Side-chain choices for a minibinder against enoyl-CoA hydratase

A surface that mixes exposed hydrocarbon with positive charge makes competing demands on a binder, which must cover the nonpolar groups without stranding the charged ones away from water. This largely helical site on enoyl-CoA hydratase from Hyphomicrobiales is such a surface, with leucines and a phenylalanine lying among arginines. The binder was a 63-residue minibinder. All structures and binding outcomes here are predictions from modelled interfaces, not measurements.

Target sequence: MVVEVDRQGAVGIVTLNLPEARNALSREMIRALAAALDELERDAAIAAIVLSGREVFCAGADIAEMRGIDLATVLAEDFSGCCDRLATCAKPLIAAVEGYAIGGGCELIEMCDLVIAGIGAKFGHPEIAFGTLSGGGGTQRLARAVGRARAMDLILTGRLISAIEAERIGLISRVVEDGEAHQAAREAAKLIAAHPVRAVRFAKQAVDRAVSAGLADGLALERRLFHLSFATGELPPRLDRFLTRRSPRR

Starting binder sequence: MSEAEKVLMAARAMDDPATLELLDMAEEILRVAKTPQDYEYFNQLYEVFVAQYLKTKAREARQ

Computed backbone of the complex, before any changes:
């Protein structure tokens, strides 16, 4: 199977499993990844999802597959070279990156909520060198994450950057030692999964709105989600538990 | 009709809905929202939810 699905408690684990092709995003890989996310989103027991790759994360598009594609094919299939399904995943999505996240692989992590990488990992959008550009949203999501000037430097030169630089400019969330990204991502996912599911989803929706709307619209959504969080019945018992632990009466 | 609008219309057609069911539907609108109009459908479902929540609370207060 080019994509493996595992479960550890409330954490779903999706593993890209074509290491001999460096987990390249062929049509088959894209379809299998989307199906894995559909499966985990339907599973009420799953609260957060870790996306990982066997040996390396994802080295981008399948070059052999791209050589067989012209404009007519691209139009008929609406081919993007990326798995757009990630962008519509309501459950928190944590990427664990070892090795590479480049081209379509970098687009994958740009759709994730948290990105944790081993210090030796490399990132970038080298599509320009093949005469094309990021077709799965890379020019848009990268610029929003790191600003126009840094995005232009990455997109137009095609240069790869280190995990340290990626964290510094805001492309990824955290850097860990090589070989530890998967475990760190699982621990982050477990922490998220231990929180109230609706509160987590509301917070994710609110933050995501900041990149798709102006400030006034984002604040309006945030305020409504904040109001709705008081209607779930979860807040009073959690406050009581906190107050009992923090302030024993004397 | 967008997917978001379909969810709103379904919510408005319900008779005395459970507030947690309306909350699930509000989340569904946000999951499928694509356009500014879809977020307005969320705003409208939010108002349906608030009205039902307050009605339920008033009913509980009366026993």
């Amino acid at each position: 199977m080019v994509v493996e699905v595992d479960r550890q408690g409330a954490v779903g684990i999706v593993t890209l499993n074509l290491p001999e092709a460096r987990n390249a995003l062929s049509r088959e890989m894209i379809r299998a990844l989307a199906a894995a996310l559909d499966e985990l989103e339907r599973d009420a027991a799953i609260a957060a999802i870790v996306l990982s790759g066997r040996e390396v994360f994802c080295a981008g598009a399948d070059i052999a597959e791209m050589r067989g594609i012209d404009l007519a094919t691209v139009l008929a299939e609406d081919f993007s070279g990326c798995c757009d399904r990630l962008a519509t995943c309501a459950k928190p999505l944590i990427a664990a990156v070892e090795g590479y996240a480049i081209g379509g692989g970098c687009e994958l992590i740009e759709m994730c909520d948290l990105v944790i990488a081993g210090i030796g990992a490399k990132f970038g959008h080298p599509e320009i060198a093949f005469g094309t550009l990021s077709g799965g949203g890379g020019t848009q999501r990268l610029a929003r994450a790191v600003g126009r000037a840094r995005a232009m430097d990455l997109i137009l030169t095609g240069r790869l950057i280190s995990a340290i630089e990626a964290e510094r400019i805001g492309l990824i969330s955290r850097v860990v030692e090589d070989g530890e990204a998967h475990q760190a991502a699982r621990e982050a996912a477990k922490l998220i999964a231990a929180h109230p599911v609706r509160a987590v989803r509301f917070a994710k929706q609110a933050v995501d709105r900041a990149v798709s709307a102006g400030l006034a619209d984002g604040l309006a959504l945030e305020r409504r989600l904040f109001h709705l969080s008081f209607a779930t019945g979860e807040l009073p018992p959690r406050l009581d538990r906190f107050l009992t632990r923090r302030s024993p009466r004397r | 009709m967008s997917e978001a609008e379909k969810v709103l219309m379904a919510a408005r057609a319900m008779d005395d809905p459970a507030t947690l069911e309306l909350l699930d539907m509000a989340e569904e609108i946000l999951r499928v929202a694509k356009t500014p109009q879809d977020y307005e459908y969320f705003n409208q479902l939010y108002e349906v939810f608030v009205a039902q929540y307050l009605k339920t609370k008033a009913r509980e207060a009366r026993q």

In the starting model, the binder's second helix presented L23, D24, E27, L30 and R31, mostly toward the target stretch containing R198, F202 and Q205. Its third helix laid Y39, F42, N43, Y46, F49 and Y53 along target R209 and the stretch from L221 to A231. Each mutant was made from, and compared with, the best design up to that point, called the reference.

1. R31S left the modelled interaction essentially unchanged. Binder R31, on the second helix, had rested against A90 in a target loop, whereas serine found no lasting partner. Elsewhere, binder F42 picked up target L225. The loop contact apparently contributed little in this setting, and the starting design remained the reference.

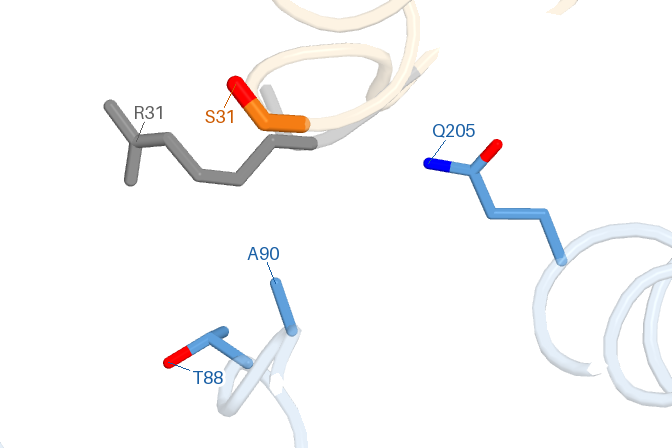
R31S near target T88, A90 and Q205, with the old side chain in gray, the new one in orange and target residues in blue. These views use one predicted model apiece and draw its polar contacts as dashes; the discussion ignores those that don't recur across predictions.

2. D24Q and Y46M together had a strongly negative predicted effect. In the reference, binder D24 formed a salt bridge with target R198, while binder Y46 lay against target R224, H227 and L228 and hydrogen-bonded to the histidine. The mutant could not be placed reliably, so its contacts are unknown. Glutamine lacks the charge and methionine lacks the ring and hydroxyl, and either loss could have mattered. Neither substitution was kept.

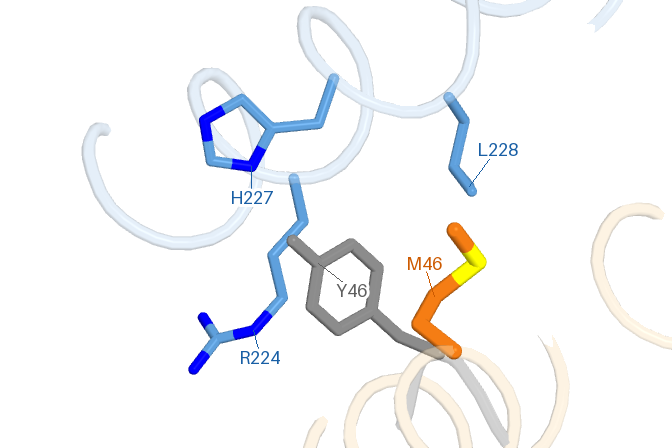
Y46M, overlaid on the reference pose, with target R224, H227 and L228.

3. With F49I, the modelled interaction got stronger. The phenylalanine, on the binder's third helix, had touched target L228 and A231. Isoleucine retained only L228, while binder F42 gained target L225. A smaller hydrophobic side chain may have let the helix settle more comfortably, but the same L225 contact appeared without benefit in mutant 1, so the contacts do not fully explain the gain. This mutant became the reference.

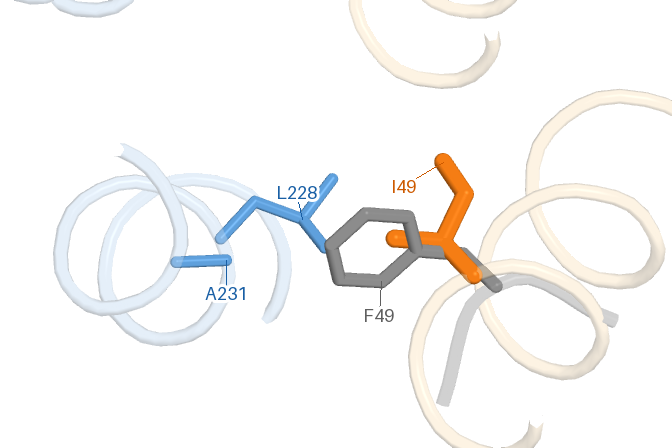
F49I beside target L228 and A231.

4. Combining E27L with Y46R made the modelled interaction much weaker. Binder E27 had formed salt bridges with target R198 and R201 and leaned on F202, and binder Y46 had covered the patch around target H227. No dependable binding geometry emerged for the mutant. An arginine at position 46 would bring positive charge close to target R224, a plausible penalty, although its effect cannot be separated from that of E27L. The reference stood.

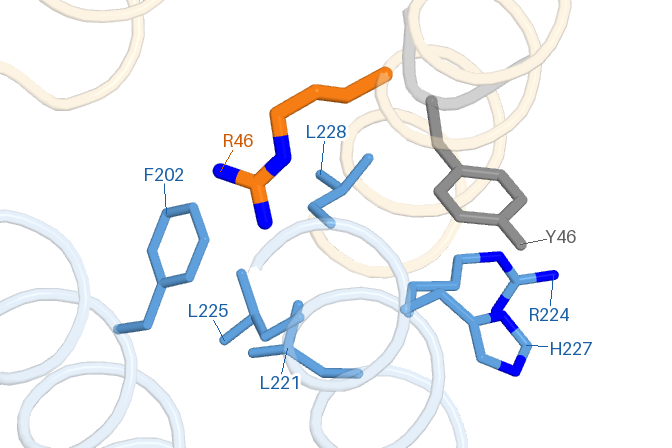
Y46R, superimposed on the reference pose, among target F202, L221, R224, L225, H227 and L228.

5. The predicted effect of N43E was neutral. Binder N43, on the third helix, had touched target R224 and hydrogen-bonded to it. Glutamate turned that bond into a salt bridge, and binder L20 and L23 both reached target T232. The new attraction may have been offset by the cost of desolvating and ordering a long, flexible side chain. Asparagine stayed in the reference.

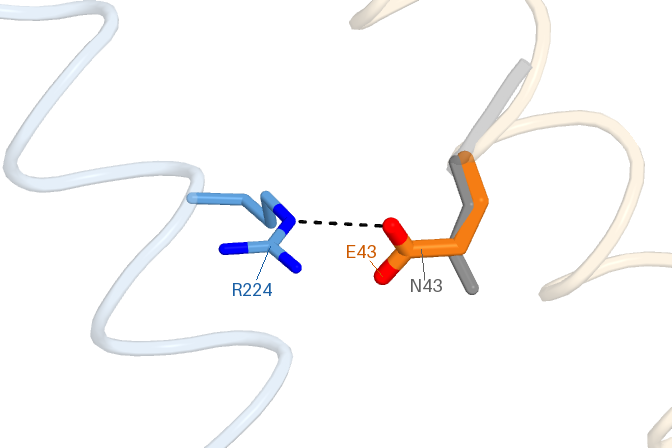
N43E next to target R224.

6. For E27K, the predicted effect was large and negative. Lysine still lay against target F202, touched R201 and made a backbone hydrogen bond with Q205, while binder L30 gained target L225. However, the salt bridges to target R198 and R201 gave way to a positive charge beside those same arginines. Repulsion probably outweighed the added contacts, and the substitution was dropped.

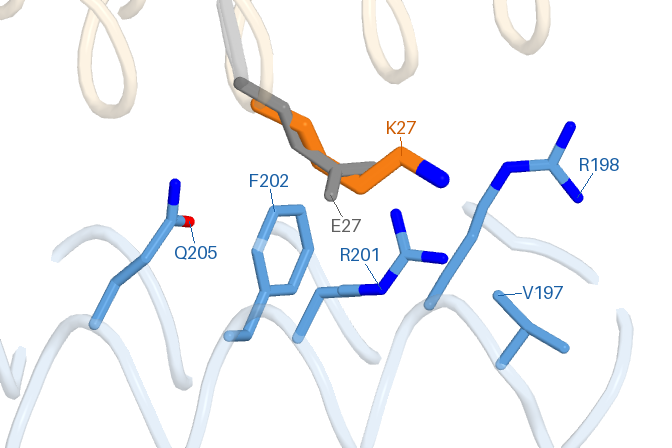
E27K with target V197, R198, R201, F202 and Q205.

7. F42D weakened the modelled interaction greatly. From the third helix, the binder's ring had nestled among target L221, R224, L225 and L228. Aspartate formed salt bridges with target R209 and R224 but abandoned the leucines. Binder E27 also lost target F202, though binder L23 gained target T232. Ion pairs seemed a poor exchange for burying this hydrophobic patch, so F42 was retained.

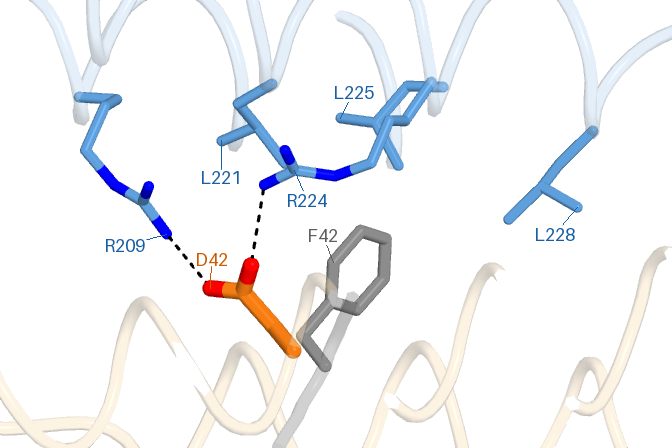
F42D amid target R209, L221, R224, L225 and L228.

8. N43D had a positive predicted effect. Aspartate stayed against target R224 and replaced the hydrogen bond with a salt bridge, and binder L30 gained target L225. Glutamate had made the same bridge in mutant 5 to no advantage, so charge alone is not the explanation. Aspartate is shorter and closely matches asparagine in shape, which may have delivered the charge with less rearrangement. The reference now carried F49I and N43D.

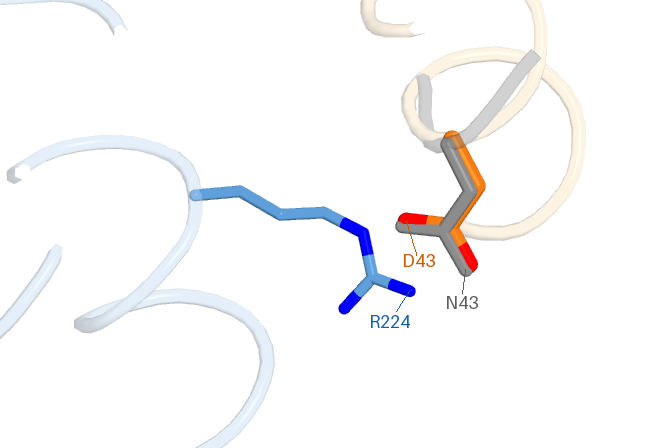
N43D facing target R224.

9. When T19F and L23W were made together, the modelled interaction got far weaker. Both sit on the binder's second helix. T19 had only grazed target A231, whereas phenylalanine covered A231 and T232. Binder L23 had touched target R198, L228 and A231, and tryptophan exchanged A231 for F202, S229 and T232. Binder L20 gained target R198, but binder F42 lost target L228. The added bulk may have wedged the third helix out of place, though neither substitution can be blamed individually. Both were discarded.

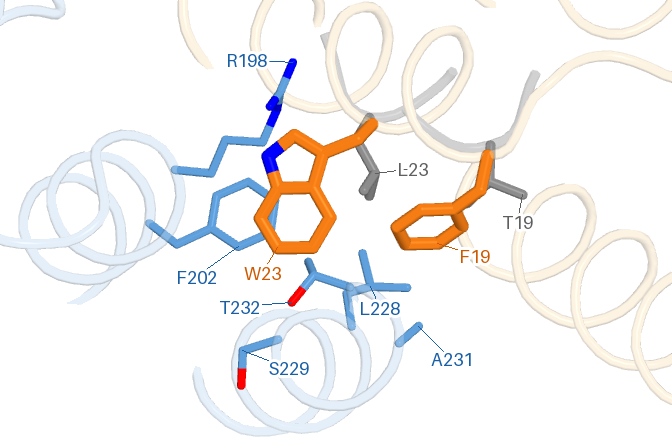
T19F and L23W with target R198, F202, L228, S229, A231 and T232.

10. Y39D was strongly negative in its predicted effect. The tyrosine, on the third helix, had lain against target R209, and aspartate formed a salt bridge with that residue instead. Meanwhile, binder L30 lost target L225 and binder F42 lost target L228. Arginine offers a flat face and a hydrocarbon stem as well as a charge, and a ring resting there may have steadied the neighbouring hydrophobic contacts. The reference kept Y39.

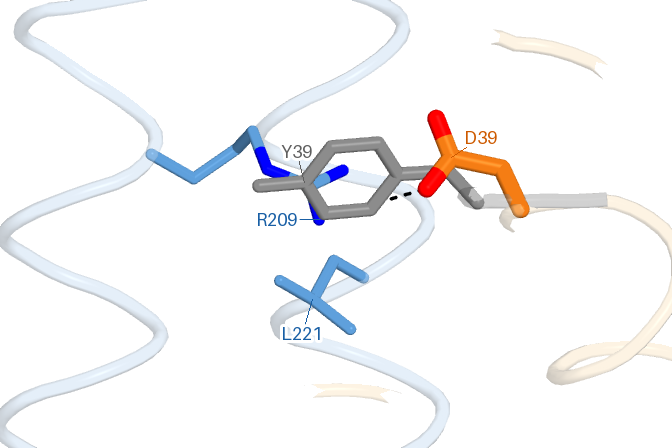
Y39D near target R209 and L221.

11. The modelled interaction got weaker with D24A. The second-helix aspartate had formed a salt bridge with target R198, which alanine scarcely reached. Binder E27 added close contact with that arginine, but binder L23 and L30 lost target A231 and L225, respectively. Unlike mutant 2, this one isolated position 24, and it suggested that the ion pair was useful. D24 stayed.

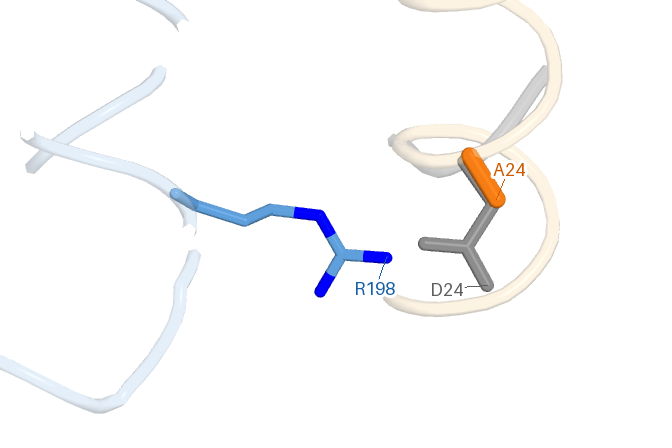
D24A beside target R198.

12. Pairing T19V with E27I strengthened the modelled interaction. Valine, like threonine, only brushed target A231. Isoleucine gave up the salt bridges to target R198 and R201 and sat against R201 and F202. Binder L20 gained target R198, binder L23 gained target F202, and binder R31 hydrogen-bonded to the backbone of target T88. Better nonpolar coverage around F202 is a reasonable explanation, but neither substitution was tested alone, so the credit belongs to the pair. Both joined F49I and N43D in the reference.

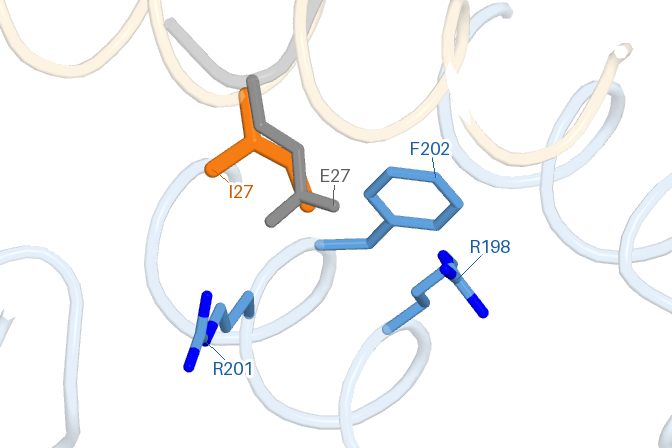
E27I with target R198, R201 and F202.

13. A negative predicted effect followed Y39Q. Glutamine hydrogen-bonded to target R209 where the tyrosine had rested against it. A charged and a neutral polar partner for this arginine had now both fallen short, suggesting that the broad surface of the ring was what mattered. The reference did not change.

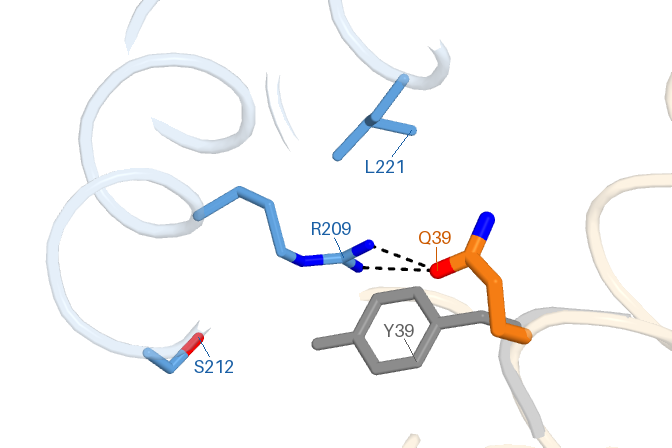
Y39Q alongside target R209, S212 and L221.

14. L23Y with F42L left the modelled interaction much weaker. Tyrosine kept most of the partners of binder L23, losing target A231 but adding a hydrogen bond to the backbone of target R198. Leucine at binder position 42 reached only target L221, giving up R224, L225 and L228. Binder L30 gained target F202, while binder R31 let go of target T88. Thinner coverage of the leucine patch would echo mutant 7, and crowding at position 23 would echo mutant 9, so either or both may have been responsible. Neither was carried forward.

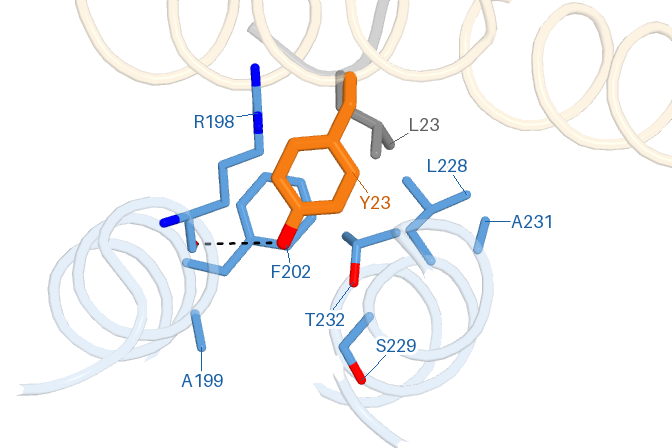
L23Y among target R198, A199, F202, L228, S229, A231 and T232.

15. The predicted effect of D43W was negative. Tryptophan spread across target A220, L221 and R224, but could not reproduce the aspartate's salt bridge with R224. Taken with the asparagine and glutamate variants, this suggested that a compact, well-placed charge suited the position better than extra surface. D43 was retained.

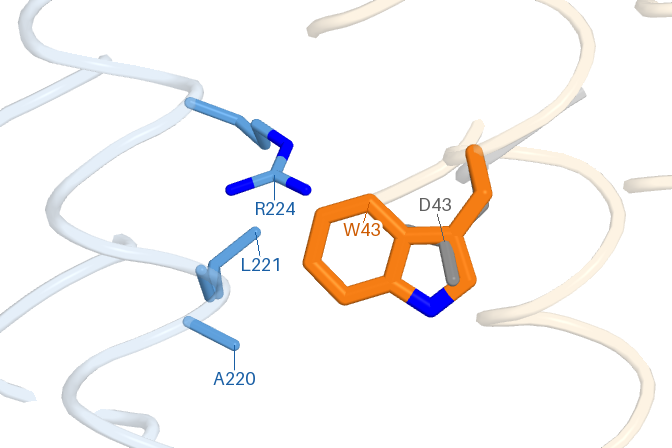
D43W against target A220, L221 and R224.

The best design overall was mutant 12, which carried T19V, E27I, N43D and F49I. Its modelled interaction was far stronger than that of the starting design, and its interface was predicted with confidence.

Final binder sequence: MSEAEKVLMAARAMDDPAVLELLDMAIEILRVAKTPQDYEYFDQLYEVIVAQYLKTKAREARQ

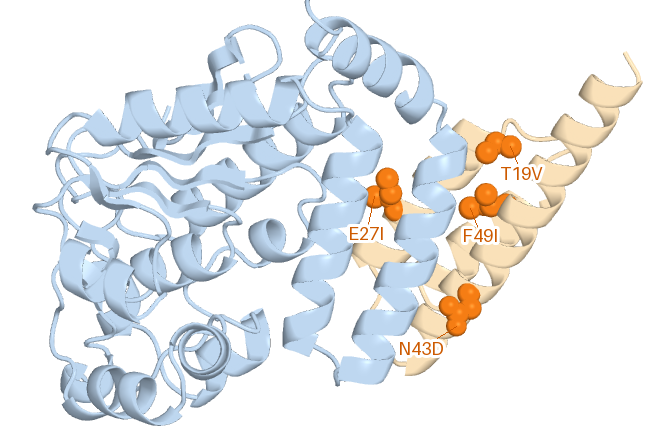
The whole final complex, with the target in pale blue, the binder in pale orange and the side chains that differ from the start as orange spheres.

For this target, the predictions favor a hydrophobic centre, with binder L23, L30, F42 and Y46 covering target F202, L221, L225 and L228. They favor phenylalanine at binder position 42, a tyrosine at 39 against target R209, and isoleucine over phenylalanine at 49. Leucine at 23 and tyrosine at 46 also look worth keeping, although they were replaced only in double mutants. Isoleucine at 27, against target R201 and F202, is favored in company with valine at 19. Negative charge is favored at binder positions 24 and 43, where short aspartates pair with target R198 and R224.

The predictions argue against a positive charge at binder position 27, against enlarging 19 and 23 together, and against trading the rings at 39 or 42 for polar groups, even when a new salt bridge results. On this arginine-rich surface, an acidic side chain is expected to help where it reaches its partner while leaving the aromatic and hydrophobic contacts intact.